Interviewer: What surface of the target does this nanobody cover?

Designer: A mostly helical patch on FliS, a flagellar secretion chaperone from Pseudomonadota, where hydrophobic side chains lie beside polar and charged ones. Every structure and binding effect here comes from computation, not experiment.

Interviewer: The target sequence is: MLGYAKSSNLAAYQSAAAHGGVAASDPHRLIVMLLDGALERIATARGCMQRNETAEKARLINRAMSIVGELRNSLDLRNGGQIAANLAELYDYMCRRLLLATTENKVEMLDEVSTLLHEIRSAWLAIAPEGRGR

The starting binder, numbered sequentially rather than by an antibody scheme, is: QLQLVESGGGLVQAGGSMRLSCAASGTILLYEMGWHRQAPGKQRELVARILAARTDYDDSVKGRFTISRDNTKNTVYLQMNSLKVEDTAVYYCAAVSAFSRSPSGEWDYWGQGTQVTVSS

Co-folded model of the target and the binder:
């Protein structure tokens, strides 16, 4: 796993999601779903920002920040090594940029975070679901 | 392949300042970037590194050197102030993916280096 906890947070998330969802049964897919959820909200917030829909923009960015927070909280900082530390720094940076994008109303800051999330998503998809720790 | 090109080196008097630049051939958003130096007869050593907002410096340059980056230009900088003769070295820009599984302290891409000479 790309620096994410194998058992603790992901297992609890999977257990809760299983009561309400069908696709949340494996840790690899759960991370992809979170990345896609953040990307979708940022893309929609971008449009709201351009149309001056301030309340909806703020709501969407806050949800994206919450999803990035869940991605950060899912990291195994004790045993995930340098990759987990690097991802934590990138997620912290993304939250700061999302907050600043809202206050300065600048789409380029949203685009920066989208680029980072897309690159993380691409790296995550390149890892086979069975590739953890073996 | 990420290509790195350093510039900005040259001759400077002790106490002076100099800024080095490292232009990358592509996006550096997911790369940890670093400046290394190699003085004559010594091993190459890490001077500073940056990933997003996280920076780290060798103790010998703390407070005098500042690493920064401009992601829109895919460029990393090293601002060197209060230069000392001991800072004389070839300075190399290096990069490693934030997702690299290589052992800590290994760098995948290197520039060709730029000479910094500090005269007394």
């Amino acid at each position: 796993m790309l620096g994410y906890a194998k058992s603790s947070n992901l297992a609890a998330y999977q257990s809760a999601a299983a009561h309400g969802g069908v696709a949340a049964s494996d840790p690899h897919r759960l991370i992809v779903m979170l990345l896609d959820g953040a990307l979708e909200r940022i893309a929609t917030a971008r449009g709201c920002m351009q149309r001056n829909e301030t309340a909806e923009k703020a709501r969407l960015i806050n949800r994206a920040m919450s999803i990035v927070g869940e991605l950060r909280n899912s990291l195994d900082l004790r045993n995930g090594g340098q990759i987990a530390a690097n991802l934590a720094e990138l997620y912290d940076y993304m939250c700061r940029r999302l907050l600043l994008a809202t206050t300065e109303n600048k789409v380029e800051m949203l685009d920066e975070v989208s680029t980072l999330l897309h690159e993380i998503r691409s790296a995550w998809l390149a890892i086979a679901p069975e590739g953890r720790g073996r | 392949q990420l290509q790195l090109v350093e510039s900005g080196g040259g001759l400077v008097q002790a106490g002076g300042s100099m800024r080095l630049s490292c232009a990358a051939s592509g996006t550096i958003l997911l790369y940890e970037m670093g400046w290394h130096r190699q003085a004559p007869g010594k091993q190459r050593e890490l001077v500073a590194r940056i990933l997003a907002a996280r920076t780290d410096y060798d103790d010998s340059v703390k407070g005098r050197f500042t690493i920064s980056r401009d992601n829109t230009k895919n460029t990393v900088y090293l601002q060197m102030n209060s230069l000392k003769v001991e800072d004389t070295a070839v300075y190399y820009c290096a990069a490693v993916s934030a997702f690299s599984r290589s052992p800590s302290g290994e760098w995948d891409y290197w520039g060709q280096g730029t000479q910094v000479t500090v005269s007394s």

Binder A52 touches target Y93, and binder F99 nestles among target L2, L87, I120 and A123. Would A52W with F99T hurt binding?

Designer: Yes, it's predicted to hurt badly. No reliable pose emerges, and the mutations' effects can't be separated.

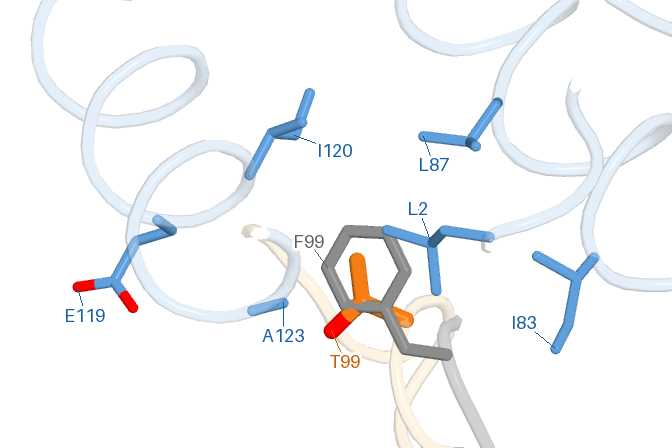
F99T overlaid on the earlier pose near target L87 and I120, with the old side chain gray, the new orange and target residues blue. Only one of the repeated predictions is pictured each time, with dashes for its possible hydrogen bonds; the discussion ignores those that don't recur across predictions.

Interviewer: Binder R54, in CDR2, rests against target E89. Weaker or stronger with R54N?

Designer: Much weaker, by prediction. The pose is uncertain, but losing a positive charge beside E89 may be the cost.

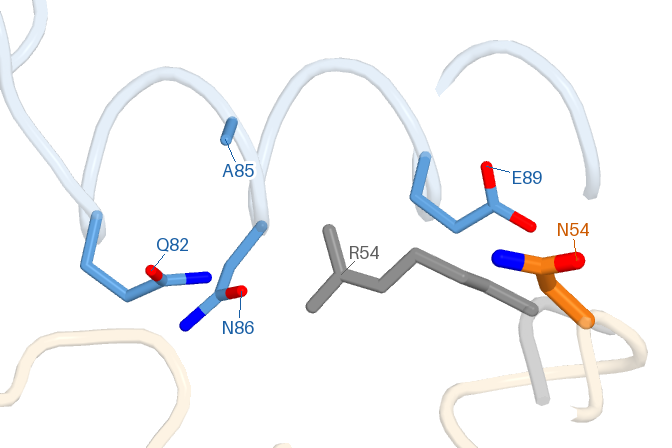
R54N near target N86 and E89.

Interviewer: Binder L29, in CDR1, contacts target T115 and L116. Does L29R disrupt association?

Designer: Yes, modelled association suffers, with no dependable pose. A charge probably suits that largely nonpolar spot poorly.

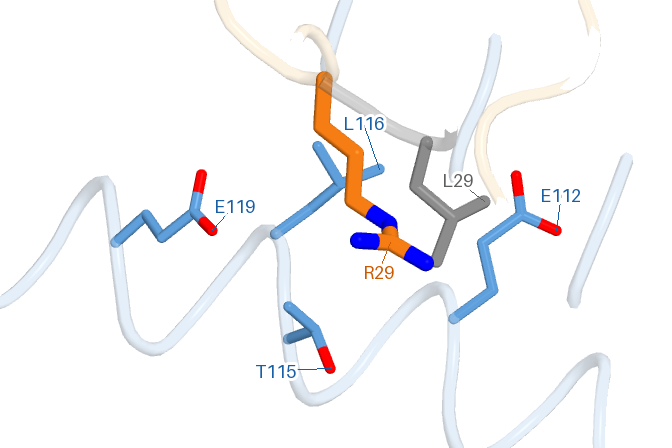
L29R near target T115 and L116.

Interviewer: Binder E32 has no steady contact, while L51 touches target N86. How does E32P with L51I change binding?

Designer: It erodes predicted binding. The placement is unclear, so contacts can't explain why.

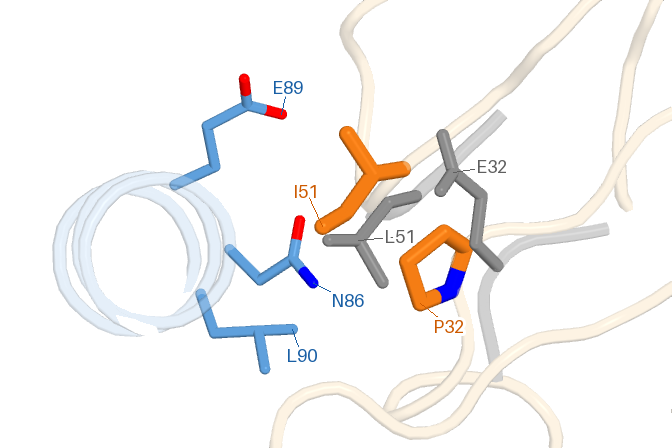
E32P and L51I near target N86, E89 and L90.

Interviewer: Binder A53 grazes target Y93 and R96. Would A53R hurt, paired with L51I?

Designer: Yes, it's expected to hurt greatly. Arginine might repel R96, but the pose is unreliable and L51I could contribute.

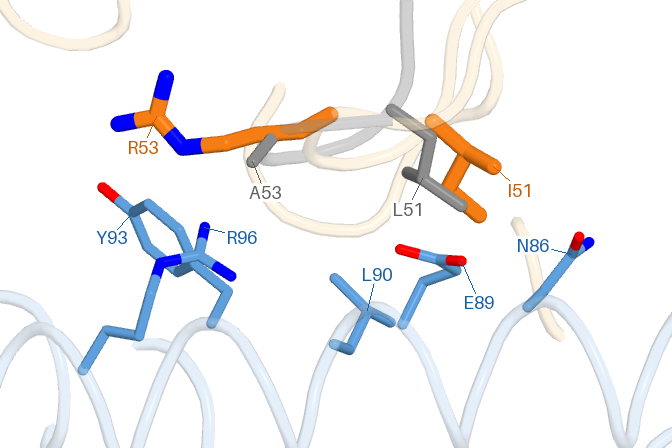
A53R and L51I near target N86, Y93 and R96.

Interviewer: Back to binder F99, in its hydrophobic cluster. Weaker or stronger with F99Y?

Designer: Far weaker in the prediction, without a trustworthy pose. Tyrosine adds only a hydroxyl, which may be costly to bury there.

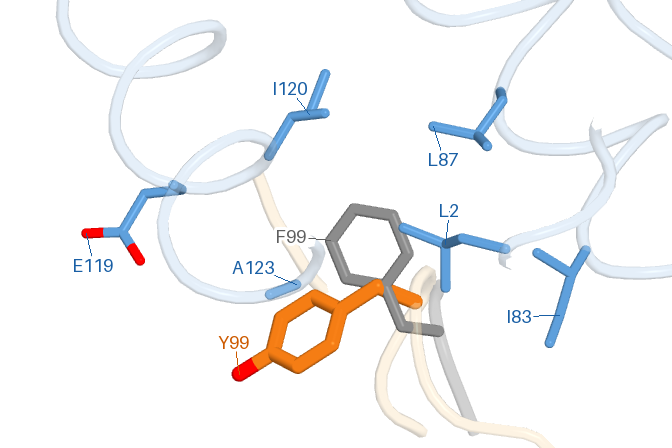
F99Y overlaid on the earlier pose near target L87, I120 and A123.

Interviewer: Does L51Q alone, beside target N86, disrupt association?

Designer: Yes, computed association falls sharply. The pose is unresolved, though a flexible, polar side chain may pack less well than leucine.

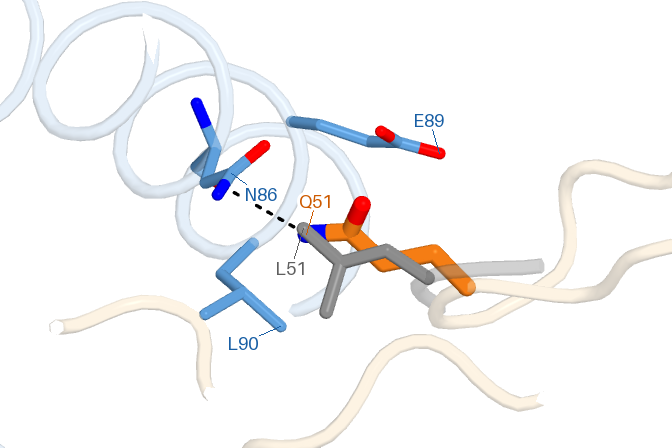
L51Q near target N86, E89 and L90.

Interviewer: In CDR3, binder A98's backbone hydrogen-bonds to target N86, and binder R101 brushes target M1, I83 and I127. Briefly, what do A98L and R101Y do?

Designer: Together they severely erode predicted binding. With no convincing pose, I can't assign a cause. The starting binder remains the best design so far.

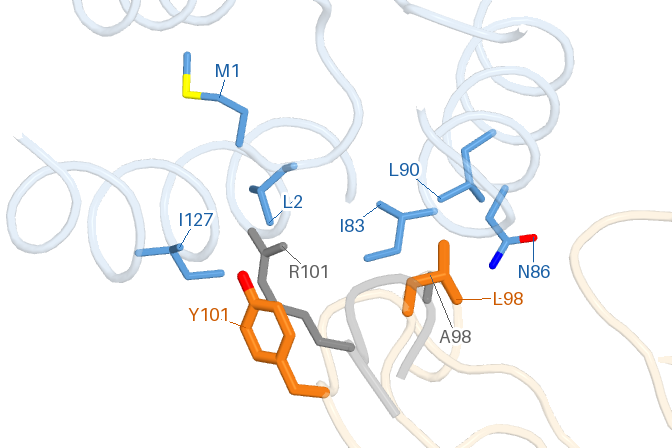
A98L and R101Y near target M1, I83, N86 and I127.

Interviewer: Would L51Y, replacing that leucine against target N86, hurt how the binder sticks?

Designer: No, it's predicted to help, actually, and it carries forward. Tyrosine hydrogen-bonds to the backbone of target N86 and lies against N86, E89 and L90, although binder R54 loses its packing on E89. A broad ring with a hydroxyl plausibly offers a fit that neither leucine nor glutamine can.

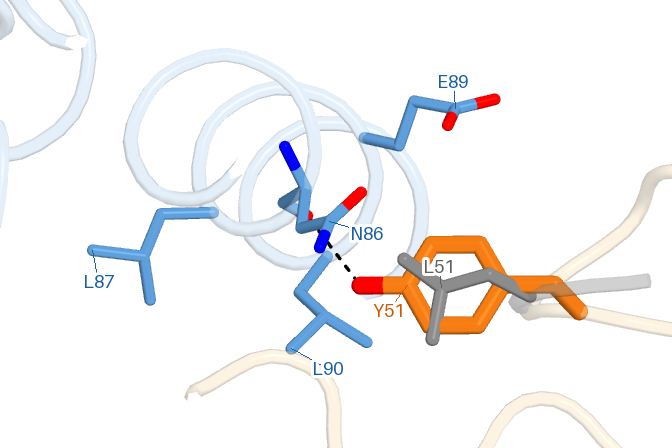
L51Y near target N86, E89 and L90.

Interviewer: In that design, binder L30 touches target L116 and E119. Weaker or stronger with L30T?

Designer: Much stronger, as modelled, so it is kept too. Threonine retains just the E119 contact. A small polar residue may suit that acidic neighbour, but the contacts don't explain so large a gain.

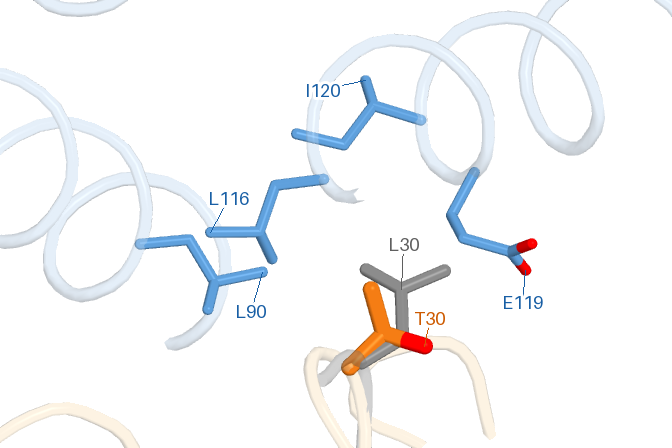
L30T near target L116 and E119.

Interviewer: Binder R54 now forms a salt bridge with target E89, and binder F99 touches target E119 besides its usual cluster. Does R54S with F99L disrupt association?

Designer: Yes, predicted association drops steeply. Serine hydrogen-bonds to E89, and leucine loses target L2 and E119. New contacts, binder A52 with target E89 and binder N71 with target Y93, apparently don't compensate. Either the lost charge or the lost ring could be responsible.

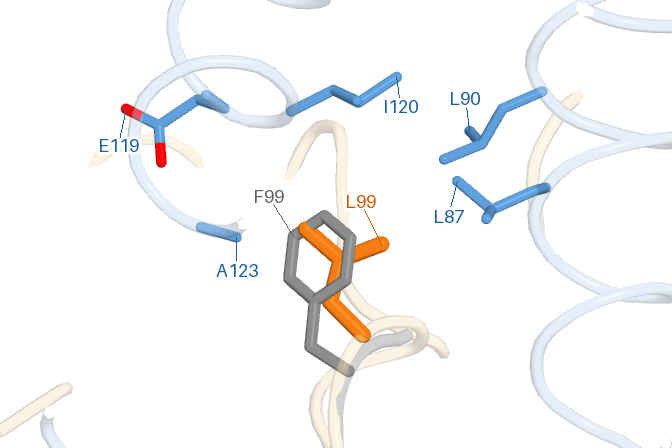
F99L near target L87, I120 and A123, with the old binder overlaid on the new pose.

Interviewer: Binder T30 touches target E119, and binder A53 skims target Y93 and R96. Explain how T30Y with A53E changes binding.

Designer: It greatly erodes computed binding. Yet tyrosine reaches target L116 and hydrogen-bonds to E119, while glutamate meets Y93 and forms a salt bridge with R96. Elsewhere, binder T27 loses target E119 and binder F99 loses target L2, so the added bulk may shift the binder unfavorably.

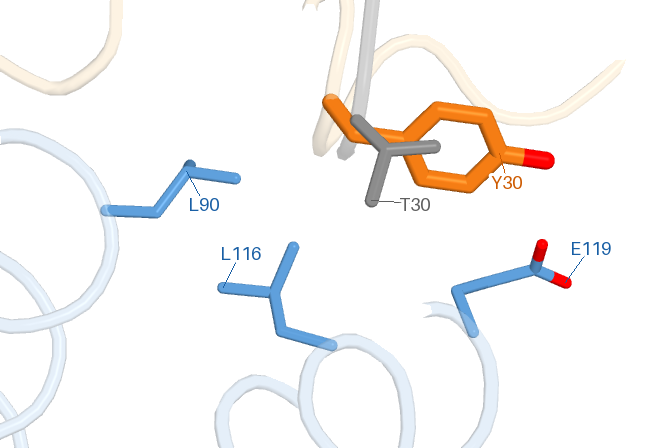
T30Y near target L116 and E119.

Interviewer: Binder E32 still lacks a steady partner, and A53 still only skims its neighbours. Would E32Y with A53D hurt?

Designer: No, the pair should help, by prediction, and this variant becomes the best design so far. Tyrosine rests on target N86 and hydrogen-bonds to it. Aspartate contacts target Y93 and forms a salt bridge with R96. Both look useful, but neither can take sole credit.

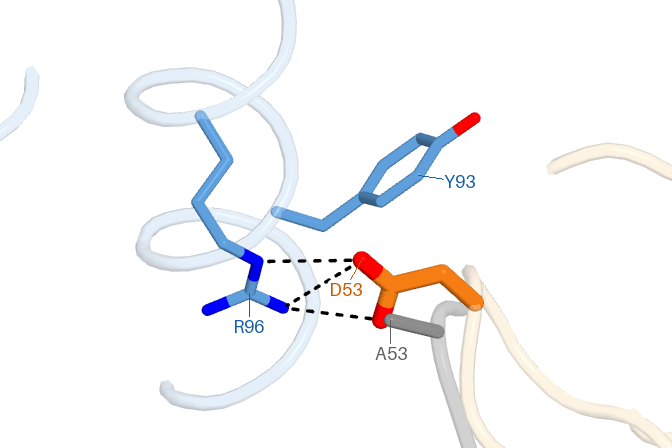
A53D near target Y93 and R96.

Interviewer: Weaker or stronger with Y32R, replacing that new partner of target N86?

Designer: Neither: predicted binding is about the same, and Y32 stays. Arginine forms a salt bridge with target E89 instead, perhaps an even trade.

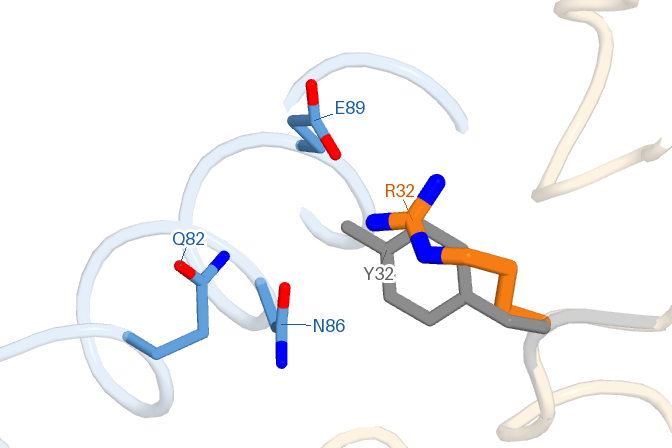
Y32R near target N86 and E89.

Interviewer: Binder A52 sits against target Y93. Does A52V disrupt association?

Designer: Yes, modelled association weakens. Valine still touches Y93, and binder F99 gains target L90, so the contacts give no clear reason. Space may be tight for a branched side chain.

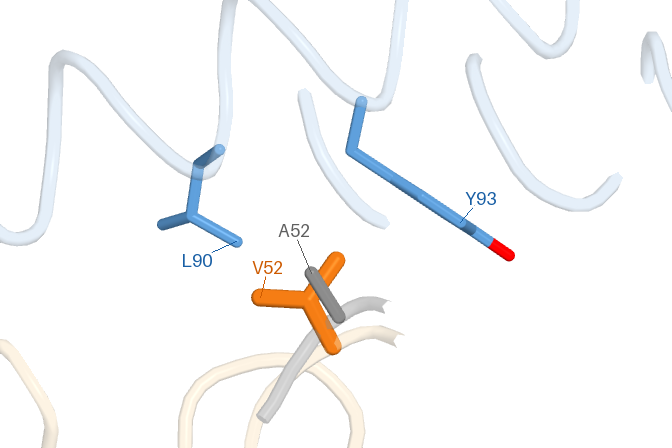
A52V near target L90 and Y93.

Interviewer: Binder Y51 spans target N86, E89 and L90, while F99 occupies its cluster. What does Y51I with F99L do to binding?

Designer: It erodes it heavily in the prediction. Isoleucine keeps only L90, losing the hydrogen bond, and leucine keeps only target L87 and I120. Both probably cover less surface than the rings do, though their shares of the loss are unknown.

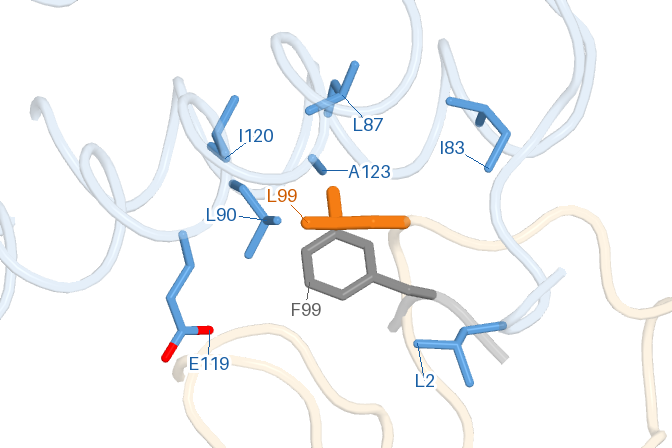
F99L near target L2, L87, I120 and A123.

Interviewer: Would F99T alone hurt, replacing the ring among target L2, L87, I120 and A123?

Designer: Yes, it's predicted to hurt. Threonine reaches only L87, and is presumably too small and polar for this site.

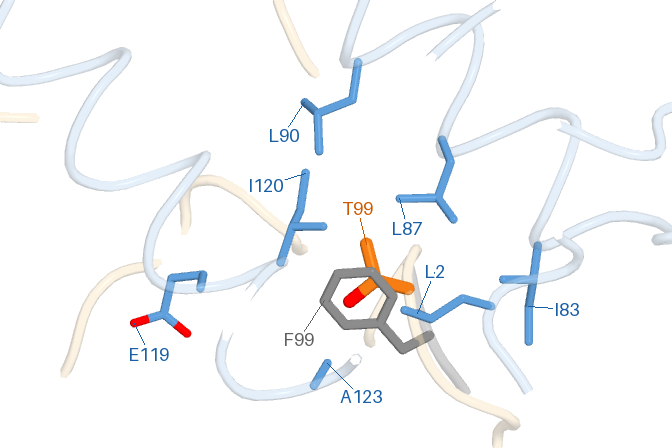
F99T near target L2, L87, I120 and A123.

Interviewer: Which design comes out best overall?

Designer: The one carrying L30T, E32Y, L51Y and A53D. It is predicted to bind far better than the start, with a confidently modelled interface. Its sequence is: QLQLVESGGGLVQAGGSMRLSCAASGTILTYYMGWHRQAPGKQRELVARIYADRTDYDDSVKGRFTISRDNTKNTVYLQMNSLKVEDTAVYYCAAVSAFSRSPSGEWDYWGQGTQVTVSS

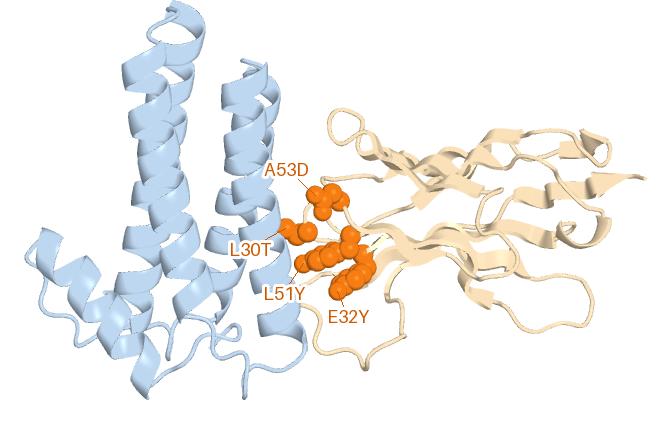
The final complex, with the target pale blue, the binder pale orange and the side chains that differ from the start as orange spheres.

Interviewer: So what does this target want from a binder?

Designer: The predictions favor phenylalanine at binder position 99, among target L2, L87, I120 and A123, and tyrosine at 51, combining packing with a hydrogen bond to target N86. That asparagine also engages binder Y32 and the backbone of A98, although arginine serves about equally at 32.

They also favor complementary charges: binder R54 opposite target E89, and probably binder D53 opposite target R96, whose benefit appears only alongside E32Y. Binder position 29 suits leucine against target L116, position 30 a small threonine beside target E119, and position 52 alanine against target Y93.

They disfavor shrinking F99 or adding a hydroxyl to it, glutamine at 51, arginine at 29, more bulk at 52 and removing the charge at 54. Extra contacts alone are no guarantee, since a variant can gain a salt bridge and a hydrogen bond and still be predicted to bind far worse.